The target was a protease inhibitor from Saccharopolyspora, possibly a single domain of it, with this sequence: MTATRLIGHIASAALLTTAAALVPLAAGAATMPEVAASSLNLTVTGQPGTAQFRSAVLTCEPTGGTHPNAPAACENLTGVNGDFQELTKEPAPAMCTLDLKQVTLRATGTWRGKPVNFEREFANVCVAKSHTGEVFSF

The starting design was a 75-residue minibinder: GEEEYVLLVRWRNYEFLYDRQGNVKVIRRDDEEEELTEEDVEEFRRMMERWRRERGLKPEVFEAFLEAIERVRRQ

In silico complex, binder last:
């Protein structure tokens, strides 16, 4: 009798899907959850009717998420202690065409336990990125 | 004419807005006066030369920005 015969009780072992749903409880070594100190949901949304939408999840400490350059993005935010108003205060040097294709940048979540709820419009994505470093570069 | 700007260059606390007539309006983002040195202008020039190579700026556009930073320096 092996684990395969227990698998033969899949109607009951389909309740193992309940165990999969409960696996977050197995917080032992197998669940080595790295609860990040910061977790942000980031979006870039174009004008209504354009279907432009990009999003990323960014975690910091430890660095992660779906963000394509999470280390640099975390570094940018660490420099301002997660304060998006400070992040966007001083733009980097940039040269942007001024085609008016407004984008809205949004960040929600937490930075080291502090809630984040940021939203700001920019004339276009080039201008937006000049204000946000790597944070919204996805 | 029109004050429809087509190109923005940002450098330090300056915004340079290029319009369709080839004019460059310069706006300082803060209220602090700054005296630019020749070294500052050279830094700006190197930045603009890099973008000219990478983005193919027309000669008149490139020169308009250089003229604008020099105008700021003289003030």
């Amino acid at each position: 009798m092996t684990a395969t015969r227990l698998i033969g009780h899949i109607a009951s072992a389909a309740l193992l899907t309940t165990a999969a749903a409960l696996v977050p409880l197995a917080a032992g070594a197998a669940t080595m959850p790295e609860v990040a100190a910061s977790s942000l949901n980031l979006t870039v949304t174009g004008q209504p009717g354009t279907a432009q939408f990009r999003s990323a999840v960014l975690t910091c400490e430890p660095t992660g998420g779906t963000h394509p350059n999470a280390p640099a993005a975390c570094e940018n935010l660490t420099g301002v202690n997660g304060d998006f108003q400070e992040l966007t205060k001083e733009p980097a040097p940039a040269m942007c065409t001024l085609d008016l294709k407004q984008v809205t940048l949004r960040a929600t979540g937490t930075w080291r336990g502090k809630p984040v709820n940021f939203e700001r419009e920019f004339a276009n994505v080039c201008v937006a990125k000049s204000h946000t470093g790597e944070v919204f570069s996805f | 004419g029109e004050e429809e700007y087509v190109l923005l260059v940002r450098w330090r606390n300056y915004e340079f807005l290029y319009d369709r007539q080839g004019n460059v309006k310069v706006i300082r983002r803060d209220d602090e006066e700054e005296e630019l040195t020749e070294e500052d202008v050279e830094e700006f020039r190197r930045m603009m030369e890099r973008w000219r190579r990478e983005r193919g700026l027309k000669p008149e556009v490139f020169e308009a920005f250089l003229e604008a930073i020099e105008r700021v320096r003289r003030q």

The site centered on an exposed stretch of the target, where a loop (Pro91 to Pro93) led into a short strand (Ala94 to Thr97) followed by Leu98. Nearby lay Val127, Ser130 and His131. The binder's first strand ran alongside this stretch, with backbone hydrogen bonds from Val6, Leu8 and Arg10 to the target's Leu98, Cys96 and Ala94, respectively. Binder residues Leu7, Val9, Trp51, Arg55 and Leu57 gathered around the target's Met95, while Arg29 reached Lys89 and Pro91.

All structures here were modeled, so every effect on binding should be read as a prediction. Each round mutated the binder, starting from the best version so far, called the working design. Residues numbered above 75 always belong to the target.

Round 1 combined Arg10→Ile with Glu33→Pro, and the variant outperformed the starting design in silico by a wide margin. Arg10 had packed against Pro91 and His131 and hydrogen-bonded to Ser130 and His131. Isoleucine gave up the links to Ser130 and His131 but kept the Pro91 contact and the backbone bond to Ala94. A compact hydrophobic group may suit this spot better than a long, charged one, although Pro33, in a loop off the interface, could have helped by stiffening the binder. Both mutations were carried forward.

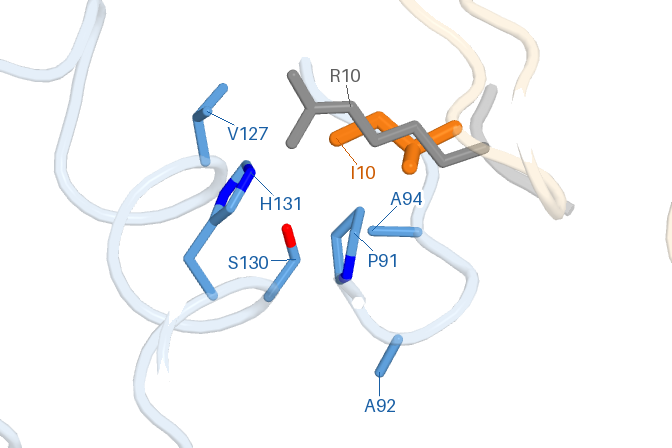
Arg10→Ile beside target residues Pro91, Ala94, Val127, Ser130 and His131, with the old side chain in gray, the new one in orange and the target in blue. Throughout, dashed lines are the polar contacts of just the one model drawn; only those that persist from model to model count as bonds in the text.

In round 2, Glu15→Asp and Lys25→Val plainly outperformed the working design in silico. These positions, on the binder's second and third strands, made no lasting contact with the target before or after, so the contacts did not explain the gain. Valine favors strands and may have steadied the sheet. Both mutations were kept, and in this new working design Ile10 packed against Ala94 and Val127 as well as Pro91.

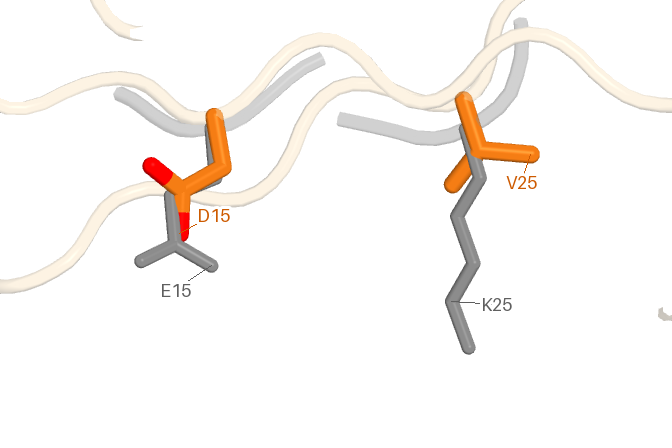
Glu15→Asp and Lys25→Val, with no target residue near enough to be drawn.

Round 3 brought Leu7→Pro and Ile10→Val, which underperformed severely in silico. Leu7 had rested on Met95 and Thr97, but the variant could not be placed reliably on the target. Proline lacks a backbone amide hydrogen and fits poorly within a sheet, so it probably disturbed the pairing strand. The smaller Val10 may have added to the loss.

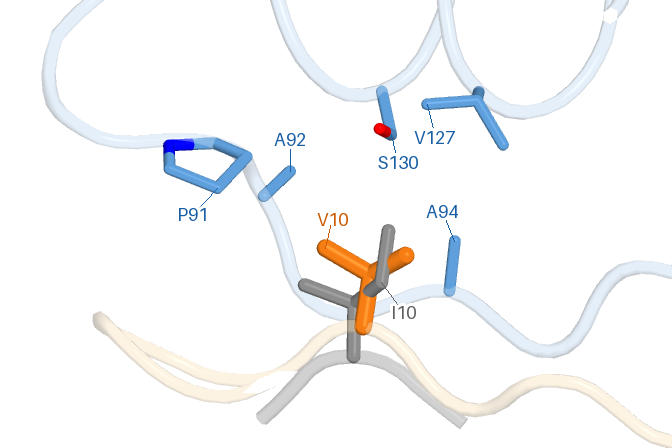
Ile10→Val near the target's Pro91, Ala94 and Val127.

Ile10→Pro with Trp51→Phe, in round 4, also fell far short of the working design in silico. Pro10 still touched Pro91 and Ala94 but lost Val127 and the backbone bond to Ala94, consistent with its inability to donate a hydrogen bond. Phe51, on the binder's helix, preserved tryptophan's contacts with Pro93, Ala94 and Met95, making proline the likelier cause. Elsewhere, Leu8 reached Val127 and Arg29 left Pro91.

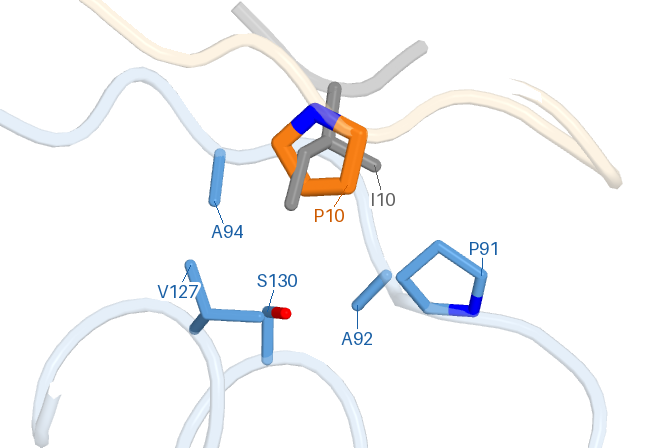
Ile10→Pro among target residues Pro91, Ala94 and Val127.

Round 5 paired Leu7→Lys with Leu8→Ile and performed about as well as the working design in silico. Lys7 lost Thr97 but stayed on Met95, presumably through the hydrocarbon part of its side chain. Ile8 kept the backbone bond to Cys96 and the packing on Leu98, and added packing on Cys96. With no net gain, neither mutation was adopted.

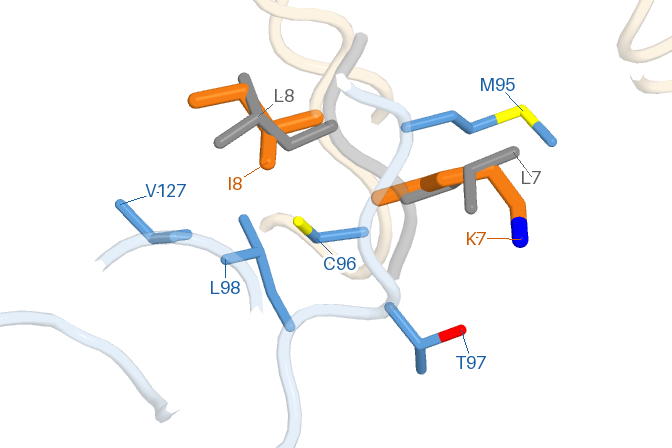
Leu8→Ile and Leu7→Lys along the target's Met95, Cys96, Thr97 and Leu98.

In round 6, Tyr5→Gln and Met47→His left performance in silico essentially unchanged. Tyr5, in the loop before the first strand, had only grazed Leu98, and Gln5 grazed Thr97 instead. On the helix, His47 settled against Pro93, which methionine had merely brushed. Val6, Trp11 and Met48 gained packing on Leu98, Pro93 and Met95, respectively, while Leu7 lost Met95. The rearrangement brought no predicted benefit and was not kept.

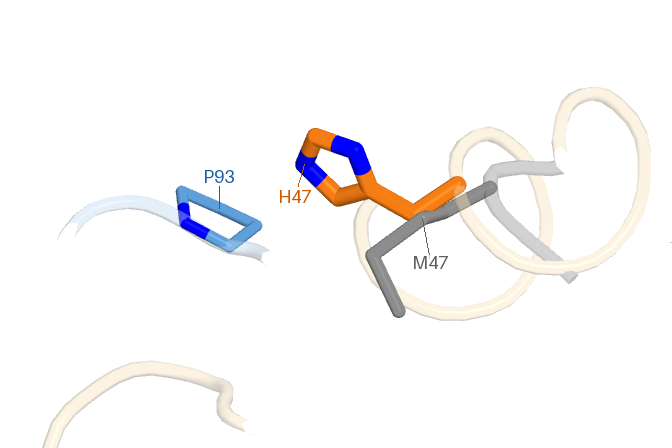
Met47→His next to the target's Pro93.

The variant of round 7, Val9→Trp with Asn13→Tyr, underperformed heavily in silico. Val9 had packed on Met95 from the middle of the pairing strand, whereas Asn13 lay in a loop clear of the target. No dependable binding arrangement emerged, perhaps because an indole ring could not fit where a small valine had been.

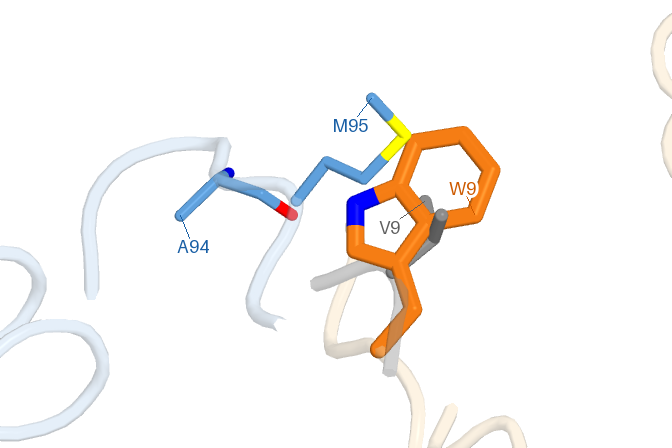
Val9→Trp near the target's Ala94 and Met95, with the variant overlaid on the working design's pose.

Round 8 introduced Tyr5→Gly and Leu8→Asn, and it underperformed by a large margin in silico. Gly5 lost tyrosine's faint touch on Leu98, and Val6 gained packing there. Asn8 retained both the Cys96 backbone bond and the Leu98 contact, so the contacts alone accounted for little. A polar amide may be a poor partner for the nonpolar Leu98, and glycine may have loosened the start of the strand.

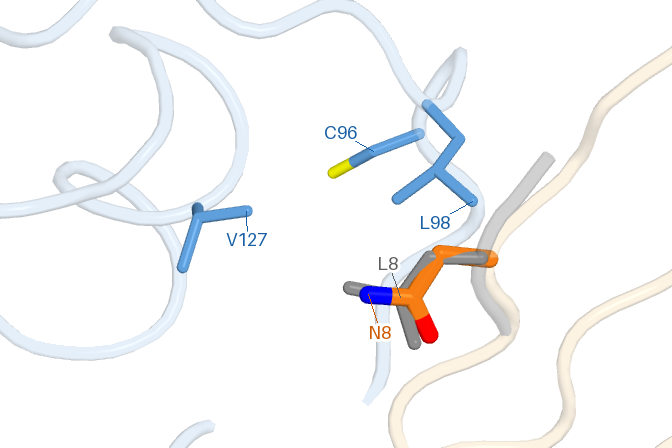
Leu8→Asn beside target residues Cys96, Leu98 and Val127.

In round 9, Leu7→Met and Leu8→Lys likewise underperformed badly in silico. Met7 held Met95 but lost Thr97, a pattern already tolerated with Lys7. Lys8 kept leucine's contacts with Cys96 and Leu98, while Ile10 ceased packing on Ala94. The more plausible problem was the charge at position 8, which would be costly to shield from water against a hydrophobic surface.

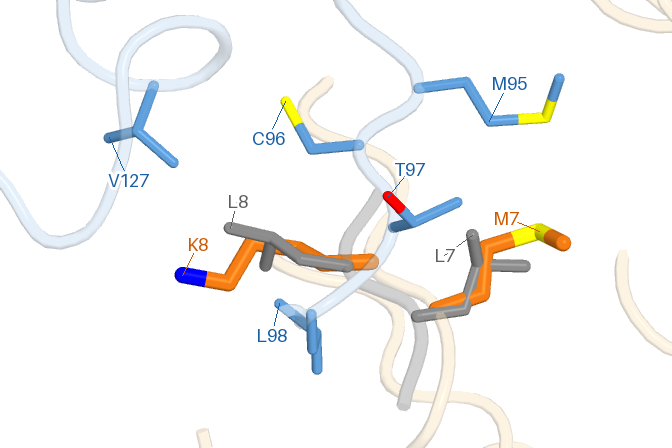
Leu8→Lys and Leu7→Met facing the target's Met95 through Leu98, with Val127 nearby.

Round 10 tested Ile10→Leu with Met47→Ala, which clearly underperformed in silico. Leu10 kept Pro91, Val127 and the backbone bond but no longer packed on Ala94. Ala47 lost the light touch on Pro93, and Met48 gained contact with Met95 as Leu7 lost it. Since leucine and isoleucine are the same size, branching near the backbone may matter at position 10, though the alanine could share responsibility.

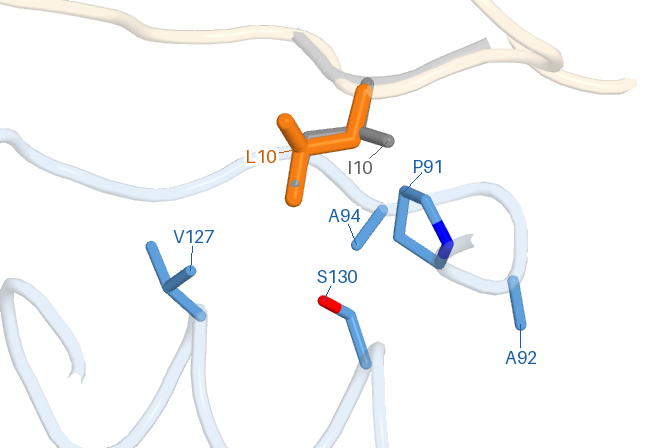
Ile10→Leu near the target's Pro91, Ala94 and Val127.

Val6→Trp and Asn13→Lys, in round 11, roughly matched the working design in silico and were not retained. Trp6 made the same backbone bond to Leu98 as valine, and Lys13 stayed clear of the target. Position 6 apparently worked through its main chain, leaving room for a much larger side chain.

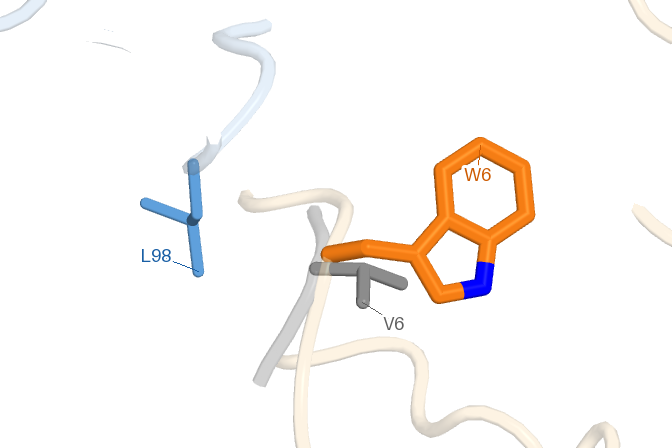
Val6→Trp beside the target's Leu98.

Round 12 joined Asn13→Tyr to Arg55→Tyr and plainly underperformed in silico. Tyr13 made a new contact with Glu90. Tyr55, on the helix, still packed on Met95 but lost arginine's hydrogen bond to that residue's backbone, which may have outweighed the addition. Because this variant still docked with Tyr13 present, Trp9 became the stronger suspect in round 7.

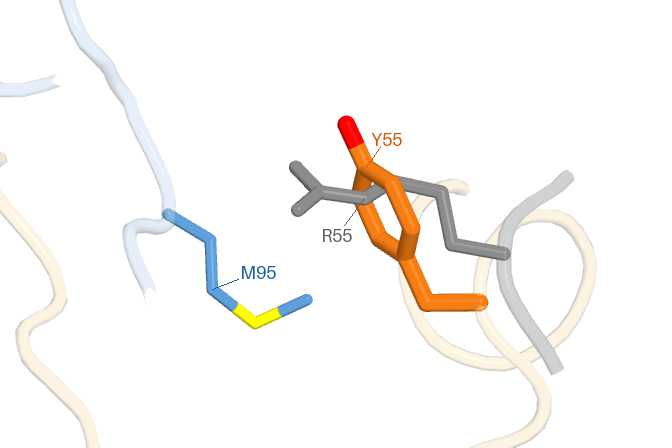
Arg55→Tyr next to the target's Met95.

With Leu8→Phe and Ile10→Tyr, round 13 underperformed sharply in silico. Both backbone bonds survived, and Phe8 still met Leu98. Tyr10 remained on Pro91 but exchanged Ala94 and Val127 for Ser130 and His131, much like the original arginine. The ring seemed too large for isoleucine's niche, although bulk at position 8 may also have hurt.

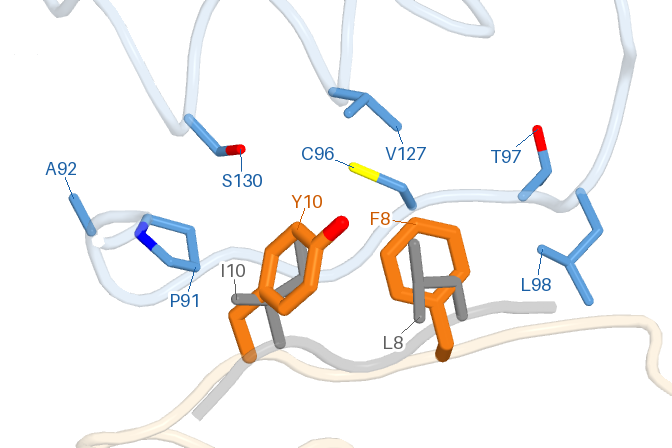
Ile10→Tyr and Leu8→Phe with target residues Pro91, Cys96, Leu98, Val127 and Ser130.

Round 14, Asn13→Asp with Met47→Ile, came out about level with the working design in silico. Asp13 stayed off the target, while Ile47 and Trp11 both gained packing on Pro93. As in round 6, covering that proline more fully offered no predicted advantage, and the mutations were set aside.

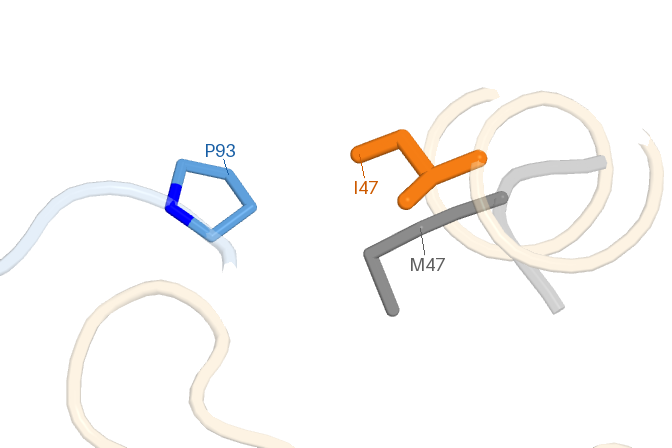
Met47→Ile beside the target's Pro93.

In round 15, Val6→Ile and Val9→Tyr greatly underperformed in silico. The complex was too uncertain to show whether the Leu98 backbone bond or the Met95 packing survived. Position 6 had accepted even tryptophan, so the likelier explanation was again an aromatic ring crowding position 9.

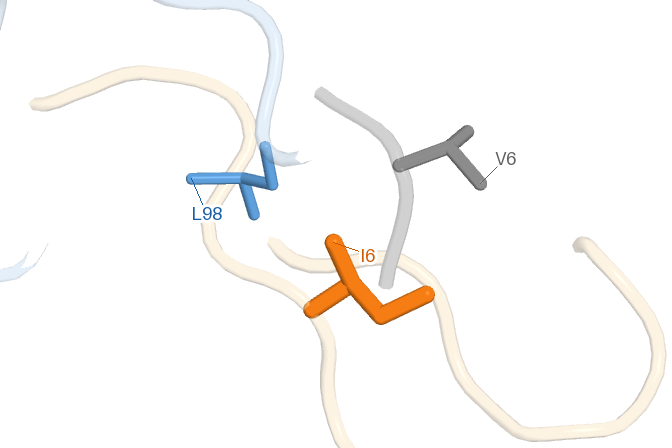
Val6→Ile near the target's Leu98, with the variant superimposed on the working design's pose.

Round 16 made Leu8→Met and Trp51→Tyr, and the result was comparable to the working design in silico. Met8, flexible and hydrophobic, reproduced leucine's contacts with Cys96 and Leu98. Tyr51 lost Pro93 but kept Ala94 and Met95 and added a hydrogen bond to the Ala94 backbone, possibly an even trade. Neither was carried forward.

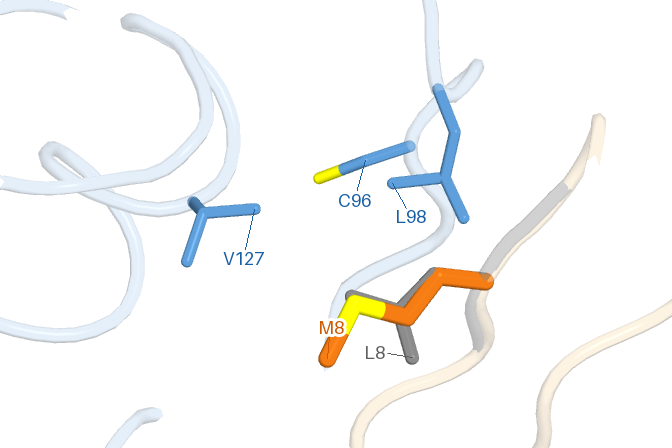
Leu8→Met near target residues Cys96, Leu98 and Val127.

Ile10→Pro returned in round 17, now with Glu35→Arg, and underperformed drastically in silico. Glu35 had been a loop residue away from the interface, and the variant found no convincing position on the target. A second large loss with Pro10 supported the inference that this position needed its backbone bond to Ala94.

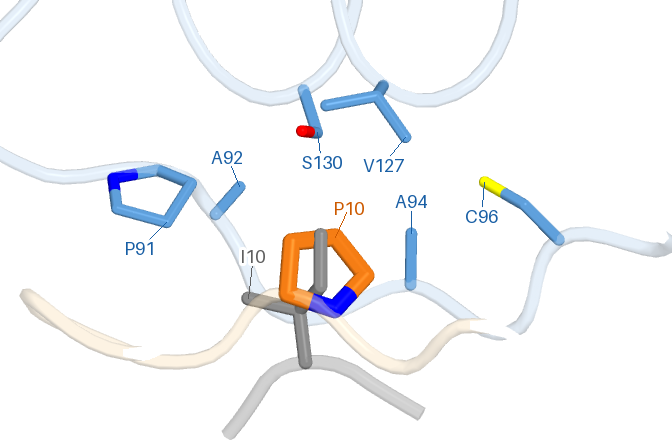
Ile10→Pro with the target's Pro91, Ala94, Cys96 and Val127.

Round 18 combined Ile10→Trp with Trp51→Val and fell far below the working design in silico. Again, no reliable complex was predicted. Tryptophan may have overfilled the space among Pro91, Ala94 and Val127, while valine removed the broad ring that had covered Pro93 through Met95. Either could have been enough.

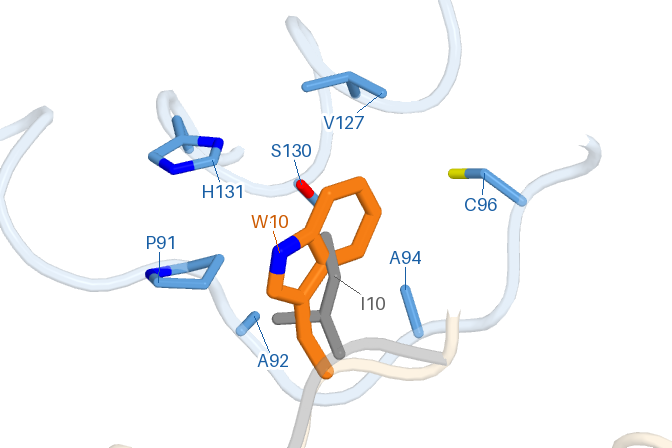
Ile10→Trp among target residues Pro91, Ala94, Val127, Ser130 and His131.

In round 19, Tyr5→Phe and Ile10→Val distinctly underperformed in silico. Phe5 skimmed Leu98 just as tyrosine had. Val10 kept Pro91 and the backbone bond but lost its packing on Ala94 and Val127, suggesting that a side chain just one carbon smaller left the niche underfilled.

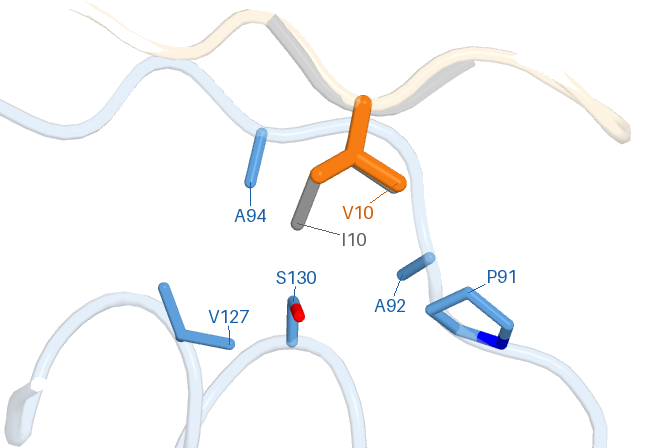
Ile10→Val beside the target's Pro91, Ala94 and Val127.

The best design overall was therefore that of round 2, carrying Arg10→Ile, Glu15→Asp, Lys25→Val and Glu33→Pro. It far outperformed the starting design in silico, and its interface was predicted with confidence. Its sequence was: GEEEYVLLVIWRNYDFLYDRQGNVVVIRRDDEPEELTEEDVEEFRRMMERWRRERGLKPEVFEAFLEAIERVRRQ

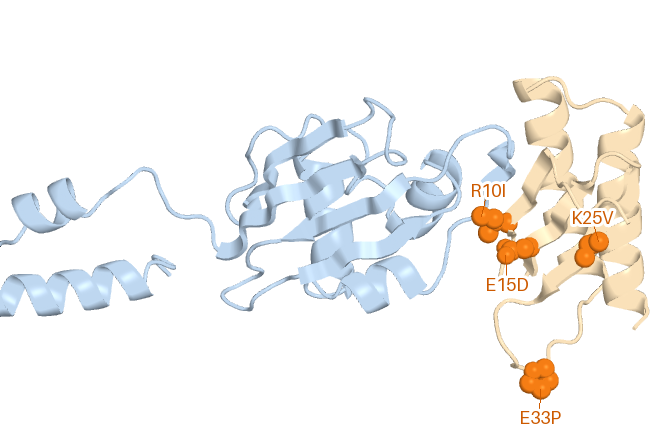
The final complex, with the target in pale blue, the binder in pale orange and the side chains that differ from the start as orange spheres.

For this target, the predictions favored an unbroken binder strand whose positions 6, 8 and 10 formed backbone hydrogen bonds with Leu98, Cys96 and Ala94. Because mutations came in pairs, the side-chain preferences remained inferences. Position 10 did best with isoleucine, fitted among Pro91, Ala94 and Val127. Position 8 suited a nonaromatic hydrophobic residue against Leu98, whether leucine, isoleucine or methionine. Around the target's Met95, the models favored a small valine at 9, an aromatic ring at 51 and an arginine at 55 able to bond to the backbone, with Leu7 and Leu57 completing the packing. Side chains at 6, 13 and 47 appeared more forgiving. The choices to avoid, on these predictions, were proline within the pairing strand, aromatic bulk at 9 or 10, and polar, charged or aromatic residues at 8.